# Substitutions in an antibody Fv against Partition protein C

The surface this antibody covers on bacterial Partition protein C is built around a helix that presents basic side chains at one end and small, uncharged ones at the other. A glycine-rich loop, neighboring strands and the end of a second helix complete the site.

Target sequence: MQNMTLKQLRTTHAVGGLVAAQIIGQGQSFVVTADARTGVRVVLVRNSDGQPRMFSDAETALKLLRNVGFVHVTAELSYWRPEQAEITNKRKAS

Starting Fv: VH: QVQLVQSGAEVKKPGASVKVSCKGSGYTFTGSLMHWVRQAPGQRLEWIGEIDLFDDKTKYNQKFKGRVTLTVDISASTAYMELSSLRSEDTAVYYCARIGVPDSFGNPEHIWGQGTLVTVSS VL: DVVMTQSPLSLPVTPGEPASISCRSSQSLLEQLSGNLLIWYLQKPGQSPQLLIHGGSNRASGVPDRFSGSGSGTDFTLKISRVEAEDVGVYYCMQLFSDPSTFGQGTKVEIK

The two are predicted to dock like this:
Amino acid sequence: MQNMTLKQLRTTHAVGGLVAAQIIGQGQSFVVTADARTGVRVVLVRNSDGQPRMFSDAETALKLLRNVGFVHVTAELSYWRPEQAEITNKRKAS
Amino acid sequence: QVQLVQSGAEVKKPGASVKVSCKGSGYTFTGSLMHWVRQAPGQRLEWIGEIDLFDDKTKYNQKFKGRVTLTVDISASTAYMELSSLRSEDTAVYYCARIGVPDSFGNPEHIWGQGTLVTVSS
Amino acid sequence: DVVMTQSPLSLPVTPGEPASISCRSSQSLLEQLSGNLLIWYLQKPGQSPQLLIHGGSNRASGVPDRFSGSGSGTDFTLKISRVEAEDVGVYYCMQLFSDPSTFGQGTKVEIK
């Protein structure tokens, strides 16, 4: 999987180089990916350090993709782990 | 059906400022970048700058740095270009354009305003 | 800045004949994953520019198949297989590779 900054994602979309986009759940967060016309999947990264940009909520990721120009987005939820409360063992103590 | 409608023609004197508006309709205004381009008589098209409608970040052609200001009013679905310290060579048709707006099949589409003639003369 | 050079600058054509327009950039416009960051526009008389070709070779929606784009890197060509009266206007190439984005001089296509 290769990397694109937001600027690269925008300019590539503007020239028809991206054919699909996704938000992918990973733990408590989402990452944004896109499929290039060449068949390569790319991940959105931060300019500052080149690491994947993590989104704490799906709406922000979707707003970003709509701003780039995507109107169809696939959500991949297989590895998304919404928060879960831990069950305490305190009920025996009484 | 996305449209960009620009404000009307303007006549200005050297040293004045002009503010051209570009109102969007159809799709939501918040898609992609808004670009500004001009064309002086007999000259090639010239990119002025862009504004990111997501975060208001701007980028300017260095030729115009210090004289151009791009802004957006999301609630009014309107972008603005202000050019100050006008000179006679600023006489041109000014366009707003949205690049990468998807059509109903997801293909990129580029939408241009109708143009605004700015004439700078004594 | 990336310099975009078009040729010819004026192209009188007989209706039904082919036309070919060259666009050369001062540096490669090919991004490894993005493809060619080159666009062709047509500006018909009295109108704003309209998209013809994106990515150097991909026709925009609604553009007739008599229009085709080819080339890569620094050399690009727009072809019209059979020119029609409605194809008159000024054709521009534009690069999105480097800031500032720049345009070619334009090629005026007209019926002779």

All structures and binding outcomes here are computed predictions, and none comes from an assay. Numbering is sequential along each chain and follows no antibody scheme. Binder residues are marked heavy or light, and unmarked residues belong to the target. Each variant is built on, and compared with, the incumbent, the best design so far.

## Threonine in place of heavy Pro102 and light Pro100, glycine in place of light Asp99

Heavy Pro102 in CDR-H3 rests against the target's Gly69 and Val71. In CDR-L3, light Asp99 forms a salt bridge with Lys7, while light Pro100 has no lasting contact.

Carrying these substitutions, the binder is predicted to attach less firmly. The complex cannot be placed reliably, so the missing charge pair and looser loops are only possible causes.

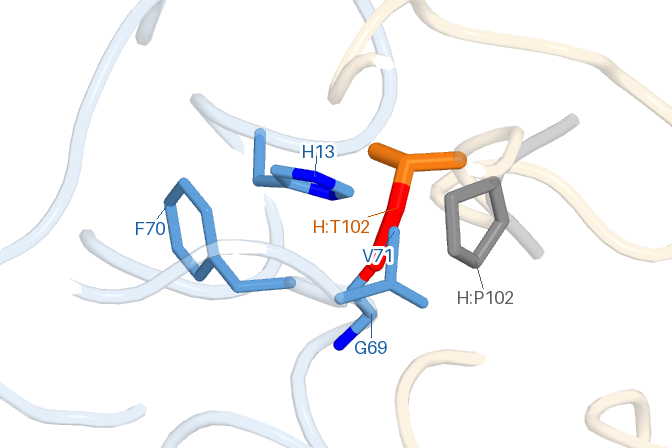
Threonine in place of heavy Pro102 near Gly69 and Val71, with the old side chain gray, the new one orange and target residues blue. These views use one predicted model apiece and draw its polar contacts as dashes; only those that persist from model to model count as bonds in the text.

## Tyrosine in place of heavy Lys59, phenylalanine in place of light Leu37

Heavy Lys59 in CDR-H2 sits near the similarly charged Lys7. Light Leu37 in CDR-L1 covers Thr11 and Val15.

Predicted affinity rises sharply, and this variant becomes the incumbent. The tyrosine lies against Lys7, and the phenylalanine adds Thr12 to the leucine's contacts. Reduced repulsion, broader coverage of the helix or both could be responsible.

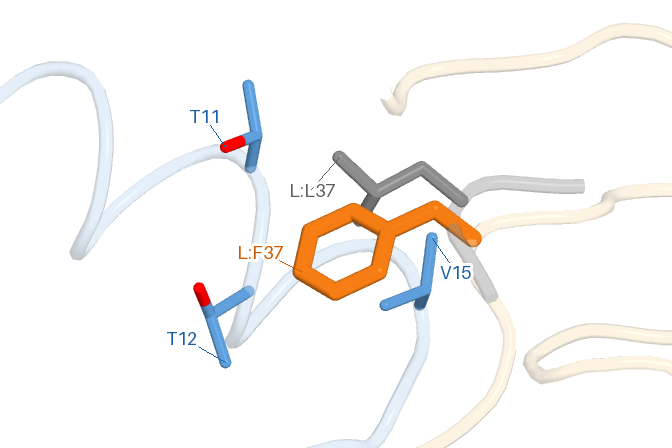
Phenylalanine in place of light Leu37, with Thr11, Thr12 and Val15.

## Glutamine in place of heavy Leu33, phenylalanine in place of light Leu33, arginine in place of light Gly55

Heavy Leu33 touches Arg10, light Leu33 meets Gln2, Thr38 and Val40, and light Gly55 shares a backbone hydrogen bond with Val15.

The sequence containing all three is predicted to bind about as tightly, so the incumbent stays. The glutamine and phenylalanine largely repeat the old contacts. The arginine bonds to the Gly16 backbone but approaches the positive Arg37, effects that may cancel.

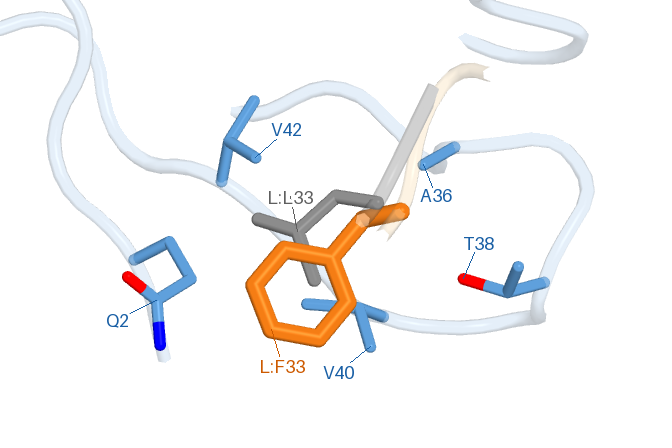
Phenylalanine in place of light Leu33, with Gln2, Thr38 and Val40.

## Histidine in place of heavy Gly31, phenylalanine in place of light Gly55

Heavy Gly31 in CDR-H1 grazes Asn67, and light Gly55 in CDR-L2 holds the Val15 backbone.

The binder bearing this pair is expected to engage far less tightly than the incumbent. The histidine bonds to Arg66, and the phenylalanine covers Val15 through Gly17 and Arg37. However, heavy Phe54 and heavy Asp55 lose contacts, suggesting that the added bulk disturbs the fit elsewhere.

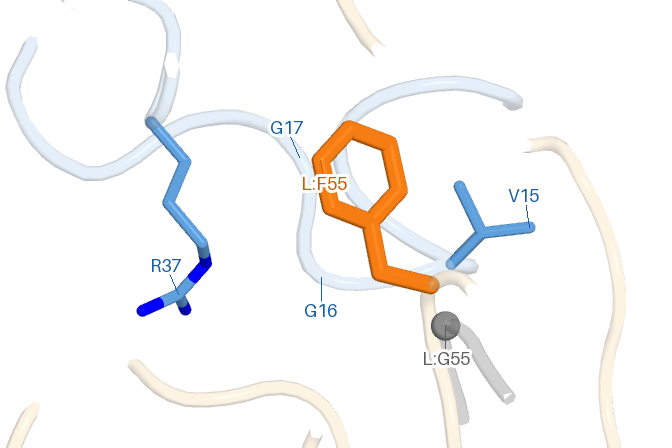
Phenylalanine in place of light Gly55, with Val15, Gly16, Gly17 and Arg37.

## Tyrosine in place of heavy Asp55, leucine in place of light Ser34

Heavy Asp55 touches Leu6, hydrogen-bonds to Asn47 and pairs with Arg53. Light Ser34 lies against Gly17.

In this model, the substitutions leave the binder much worse at binding. The tyrosine meets Leu6, Arg53 and Leu64, and the leucine meets Met4 and Thr12. This packing may be poor compensation for a lost salt bridge and hydrogen bonds.

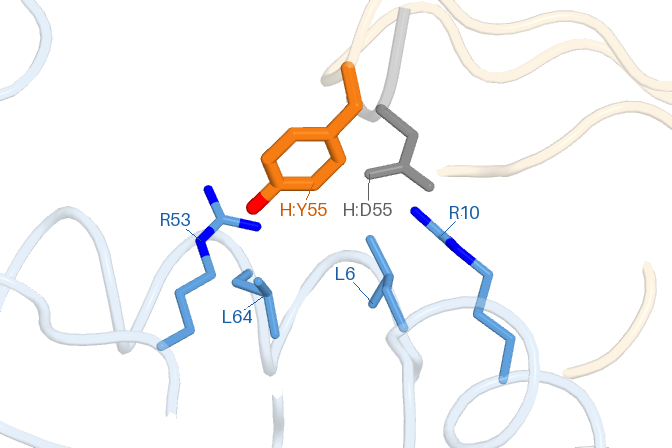
Tyrosine in place of heavy Asp55 near Leu6, Arg53 and Leu64, with the old binder overlaid on the new pose.

## Leucine in place of heavy Phe54, glycine in place of heavy Asp55

Heavy Phe54 leans on Lys63 and Leu64 and makes a backbone hydrogen bond to Arg53, the salt-bridge partner of heavy Asp55.

With both changes, the binder is predicted to attach far less firmly. The leucine reaches only Asn67 and the glycine has no stable partner, so CDR-H2 probably loses much of its grip.

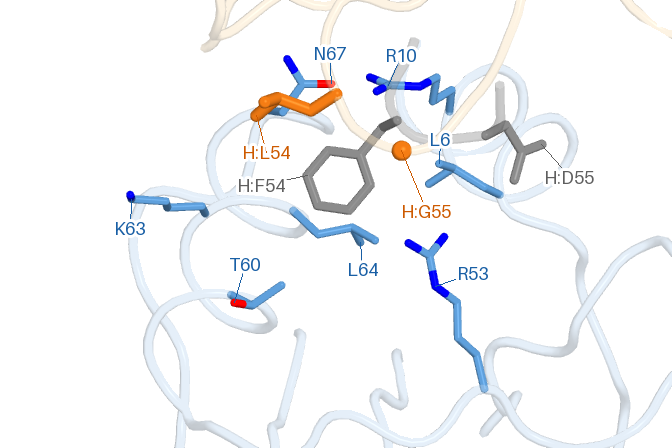
Leucine and glycine in place of heavy Phe54 and heavy Asp55, with Arg53, Lys63, Leu64 and Asn67.

## Tyrosine in place of heavy Leu33, proline in place of light Phe37

Heavy Leu33 sits against Arg10, while light Phe37 spans Thr11, Thr12 and Val15.

Computed affinity goes down. The tyrosine still meets Arg10, but the proline merely brushes Val15, and light Leu33 loses its hydrogen bonds to Thr38. Proline may both uncover the helix and reshape CDR-L1.

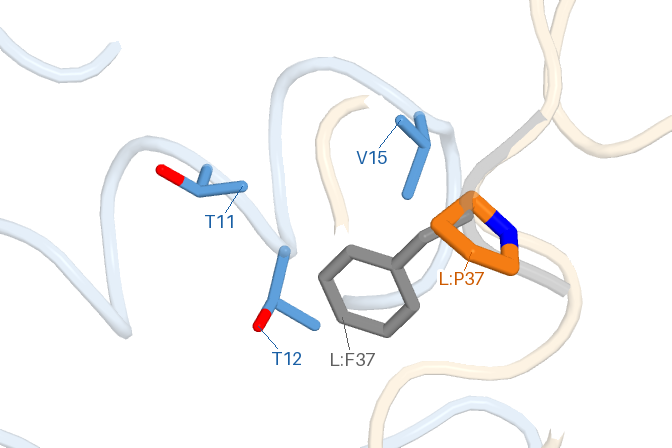
Proline in place of light Phe37, with Thr11, Thr12 and Val15.

## Leucine in place of heavy Gly100, phenylalanine in place of light Leu38

Heavy Gly100 skims His13, Ala14, Val68 and Gly69, and light Leu38 just reaches Val15.

The sequence containing these larger residues is predicted to bind much more loosely. The leucine contacts Ala14, the phenylalanine remains peripheral, and CDR-H2 loses contacts with Leu6 and Arg53. The glycine may occupy a space too tight for a large side chain.

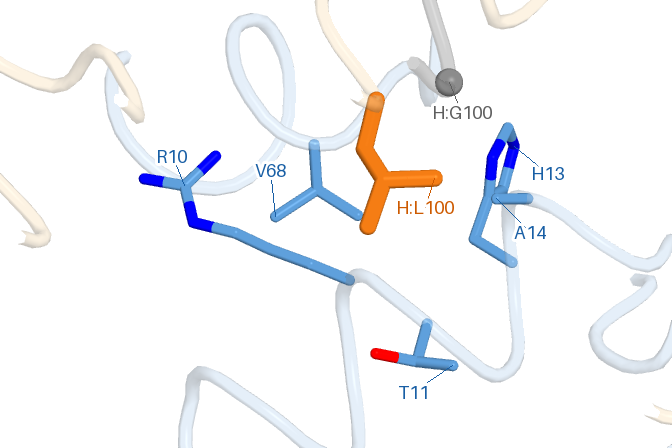
Leucine in place of heavy Gly100, with His13, Ala14 and Val68.

## Tyrosine in place of heavy Pro102, aspartate in place of light Glu31

Heavy Pro102 lies on Gly69 and Val71, whereas light Glu31 has no persistent partner.

The binder bearing both is expected to engage more tightly than the incumbent, and replaces it. The tyrosine hydrogen-bonds to the His13 backbone and covers His13, Ala14 and Gly69. Since the aspartate makes no regular contact, the tyrosine is the likelier contributor, though neither is tested alone.

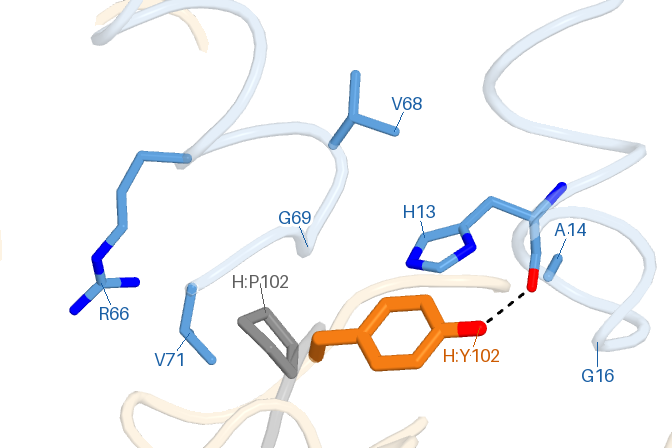
Tyrosine in place of heavy Pro102, with His13, Ala14 and Gly69.

## Tyrosine in place of heavy Phe54, methionine in place of heavy Ser104, glycine in place of light Leu96

Heavy Phe54 now nestles among Leu6, Lys63, Leu64 and Asn67. Heavy Ser104 grazes Arg66 and Val71, and light Leu96 grazes Thr11, Ala14 and Val15.

In this model, the trio leaves the binder far worse at binding. No dependable arrangement of the complex emerges, so contacts cannot explain the result.

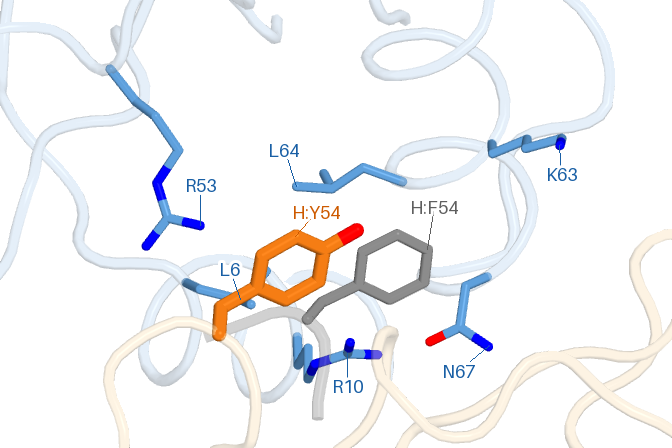
Tyrosine in place of heavy Phe54, with Leu6, Lys63, Leu64 and Asn67.

## Alanine in place of heavy Phe29, lysine in place of heavy Tyr59, isoleucine in place of light Gly35

Heavy Tyr59 rests on Lys7. Neither heavy Phe29 nor light Gly35 consistently touches the target.

Carrying all three, the binder is predicted to attach more firmly and becomes the incumbent. The isoleucine reaches Gly17, and the pose shifts: heavy Thr30 gains Arg66 and Gly69, while heavy Phe54 leaves Lys63 and Leu64. The new seating apparently outweighs the return of a positive charge beside Lys7, so the tyrosine is not essential.

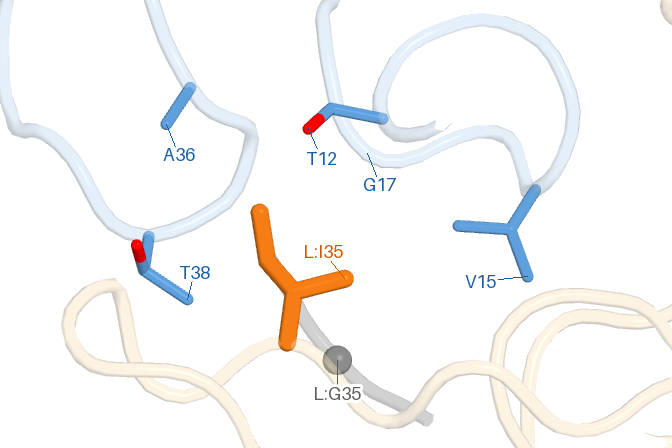
Isoleucine in place of light Gly35, with Thr12, Val15 and Gly17.

## Isoleucine in place of heavy Gly100, phenylalanine in place of heavy Asp103, aspartate in place of light Asn58

Heavy Gly100 and heavy Asp103 lightly touch Ala14 and Val71, respectively. Light Asn58 lies against Arg37.

Predicted affinity falls steeply. The phenylalanine meets Val71 and His72 and the new aspartate pairs with Arg37, but heavy Tyr102 loses its hold on His13. The isoleucine finds no steady partner and may distort CDR-H3, consistent with the earlier leucine there.

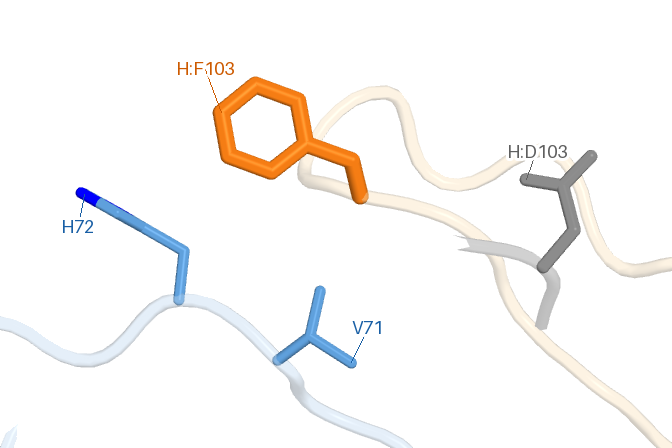
Phenylalanine in place of heavy Asp103 near Val71 and His72, with the old binder overlaid on the new pose.

## Arginine in place of heavy Ser32, phenylalanine in place of light Gln32

Heavy Ser32 in CDR-H1 hydrogen-bonds to Arg10 and the Asn67 backbone. Light Gln32 only brushes Gln2.

The sequence containing this pair is predicted to bind far more loosely. The phenylalanine covers Gln2 and Met4, but the arginine scarcely reaches Asn67. It is probably too long to reproduce serine's compact bonding.

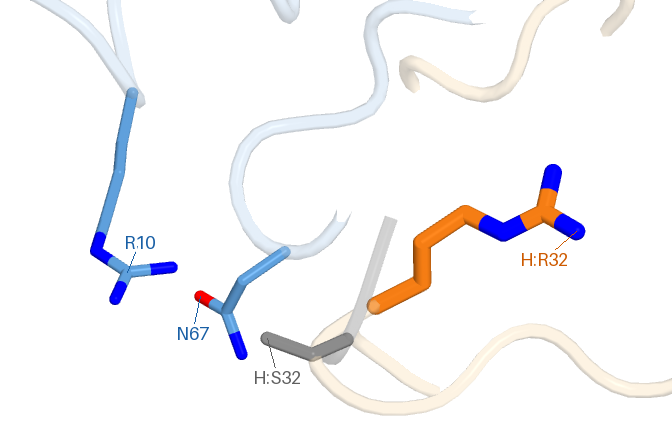
Arginine in place of heavy Ser32, with Arg10 and Asn67.

## Arginine in place of heavy Ser32, asparagine in place of heavy Asp52, leucine in place of light Phe37

Heavy Ser32 and heavy Asp52 hold Arg10 by a hydrogen bond and a salt bridge, respectively. Light Phe37 covers Thr11, Thr12 and Val15.

This binder is expected to engage much less tightly than the incumbent. The arginine only rests on Asn67, the neutral asparagine lets go of Arg10, and the leucine misses Thr12. Any of these losses could contribute.

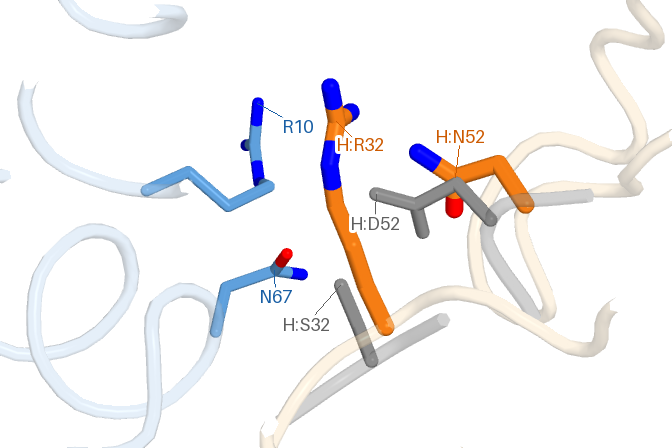
Arginine and asparagine in place of heavy Ser32 and heavy Asp52, with Arg10 and Asn67.

## Arginine in place of heavy Ser32, threonine in place of heavy Tyr102

Heavy Ser32 links Arg10 and Asn67, while heavy Tyr102 bonds to the backbone and side chain of His13 and touches Gly69.

In this model, the substitutions leave the binder much worse at binding. The threonine bonds to His13 and the Gly69 backbone but lacks the ring's packing against His13. The arginine keeps a backbone bond with Asn67 yet sits near Arg10, which likely repels it.

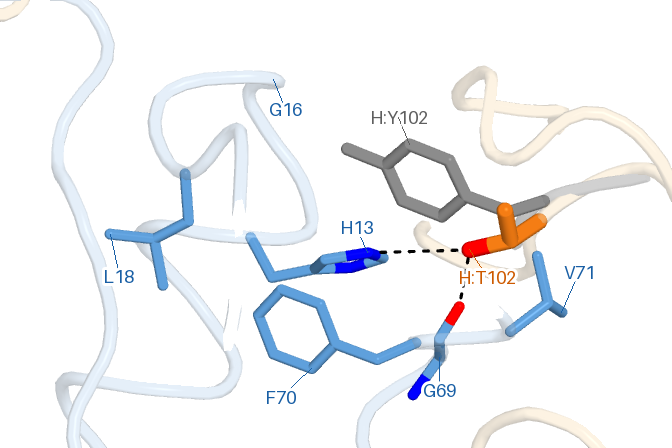
Threonine in place of heavy Tyr102, with His13, Gly69 and Val71.

## What this target wants from a binder

The best design overall is the eleventh variant, predicted to bind far better than the start. It carries forward heavy Ala29, heavy Tyr102, light Asp31, light Ile35 and light Phe37, with heavy Lys59 restored.

Final Fv: VH: QVQLVQSGAEVKKPGASVKVSCKGSGYTATGSLMHWVRQAPGQRLEWIGEIDLFDDKTKYNQKFKGRVTLTVDISASTAYMELSSLRSEDTAVYYCARIGVYDSFGNPEHIWGQGTLVTVSS VL: DVVMTQSPLSLPVTPGEPASISCRSSQSLLDQLSINFLIWYLQKPGQSPQLLIHGGSNRASGVPDRFSGSGSGTDFTLKISRVEAEDVGVYYCMQLFSDPSTFGQGTKVEIK

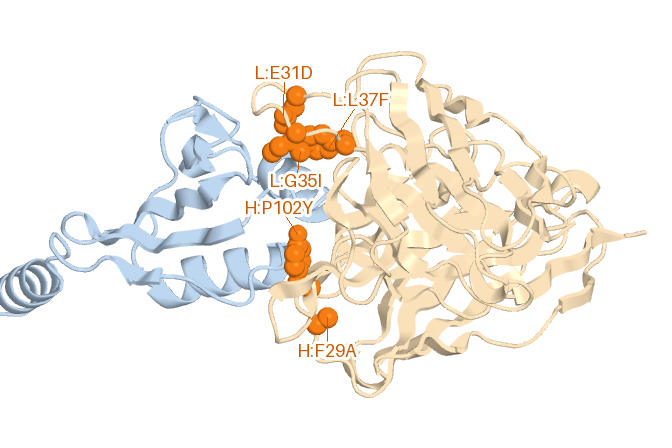
The final complex, with the target pale blue, the binder pale orange and side chains that differ from the start as orange spheres.

The predictions favor acidic partners for the helix's basic end: heavy Asp52 for Arg10 and light Asp99 for Lys7. Farther along they favor aromatic rings, with light Phe37 over Thr11, Thr12 and Val15, and heavy Tyr102 bonding to His13. Small polar side chains, heavy Thr30 and heavy Ser32, suit the end of the second helix, while hydrophobic light Leu33 and light Ile35 cover the strands and Gly17.

The predictions disfavor variants with arginine in place of heavy Ser32, bulk in place of heavy Gly100, a smaller residue in place of light Phe37, or replacements for heavy Phe54 and heavy Asp55, although those two are varied only before the pose shifts. Because every variant combines substitutions, these preferences remain inferences. Across the series, extra contacts often fail to improve predicted binding when they come at the expense of existing hydrogen bonds and salt bridges.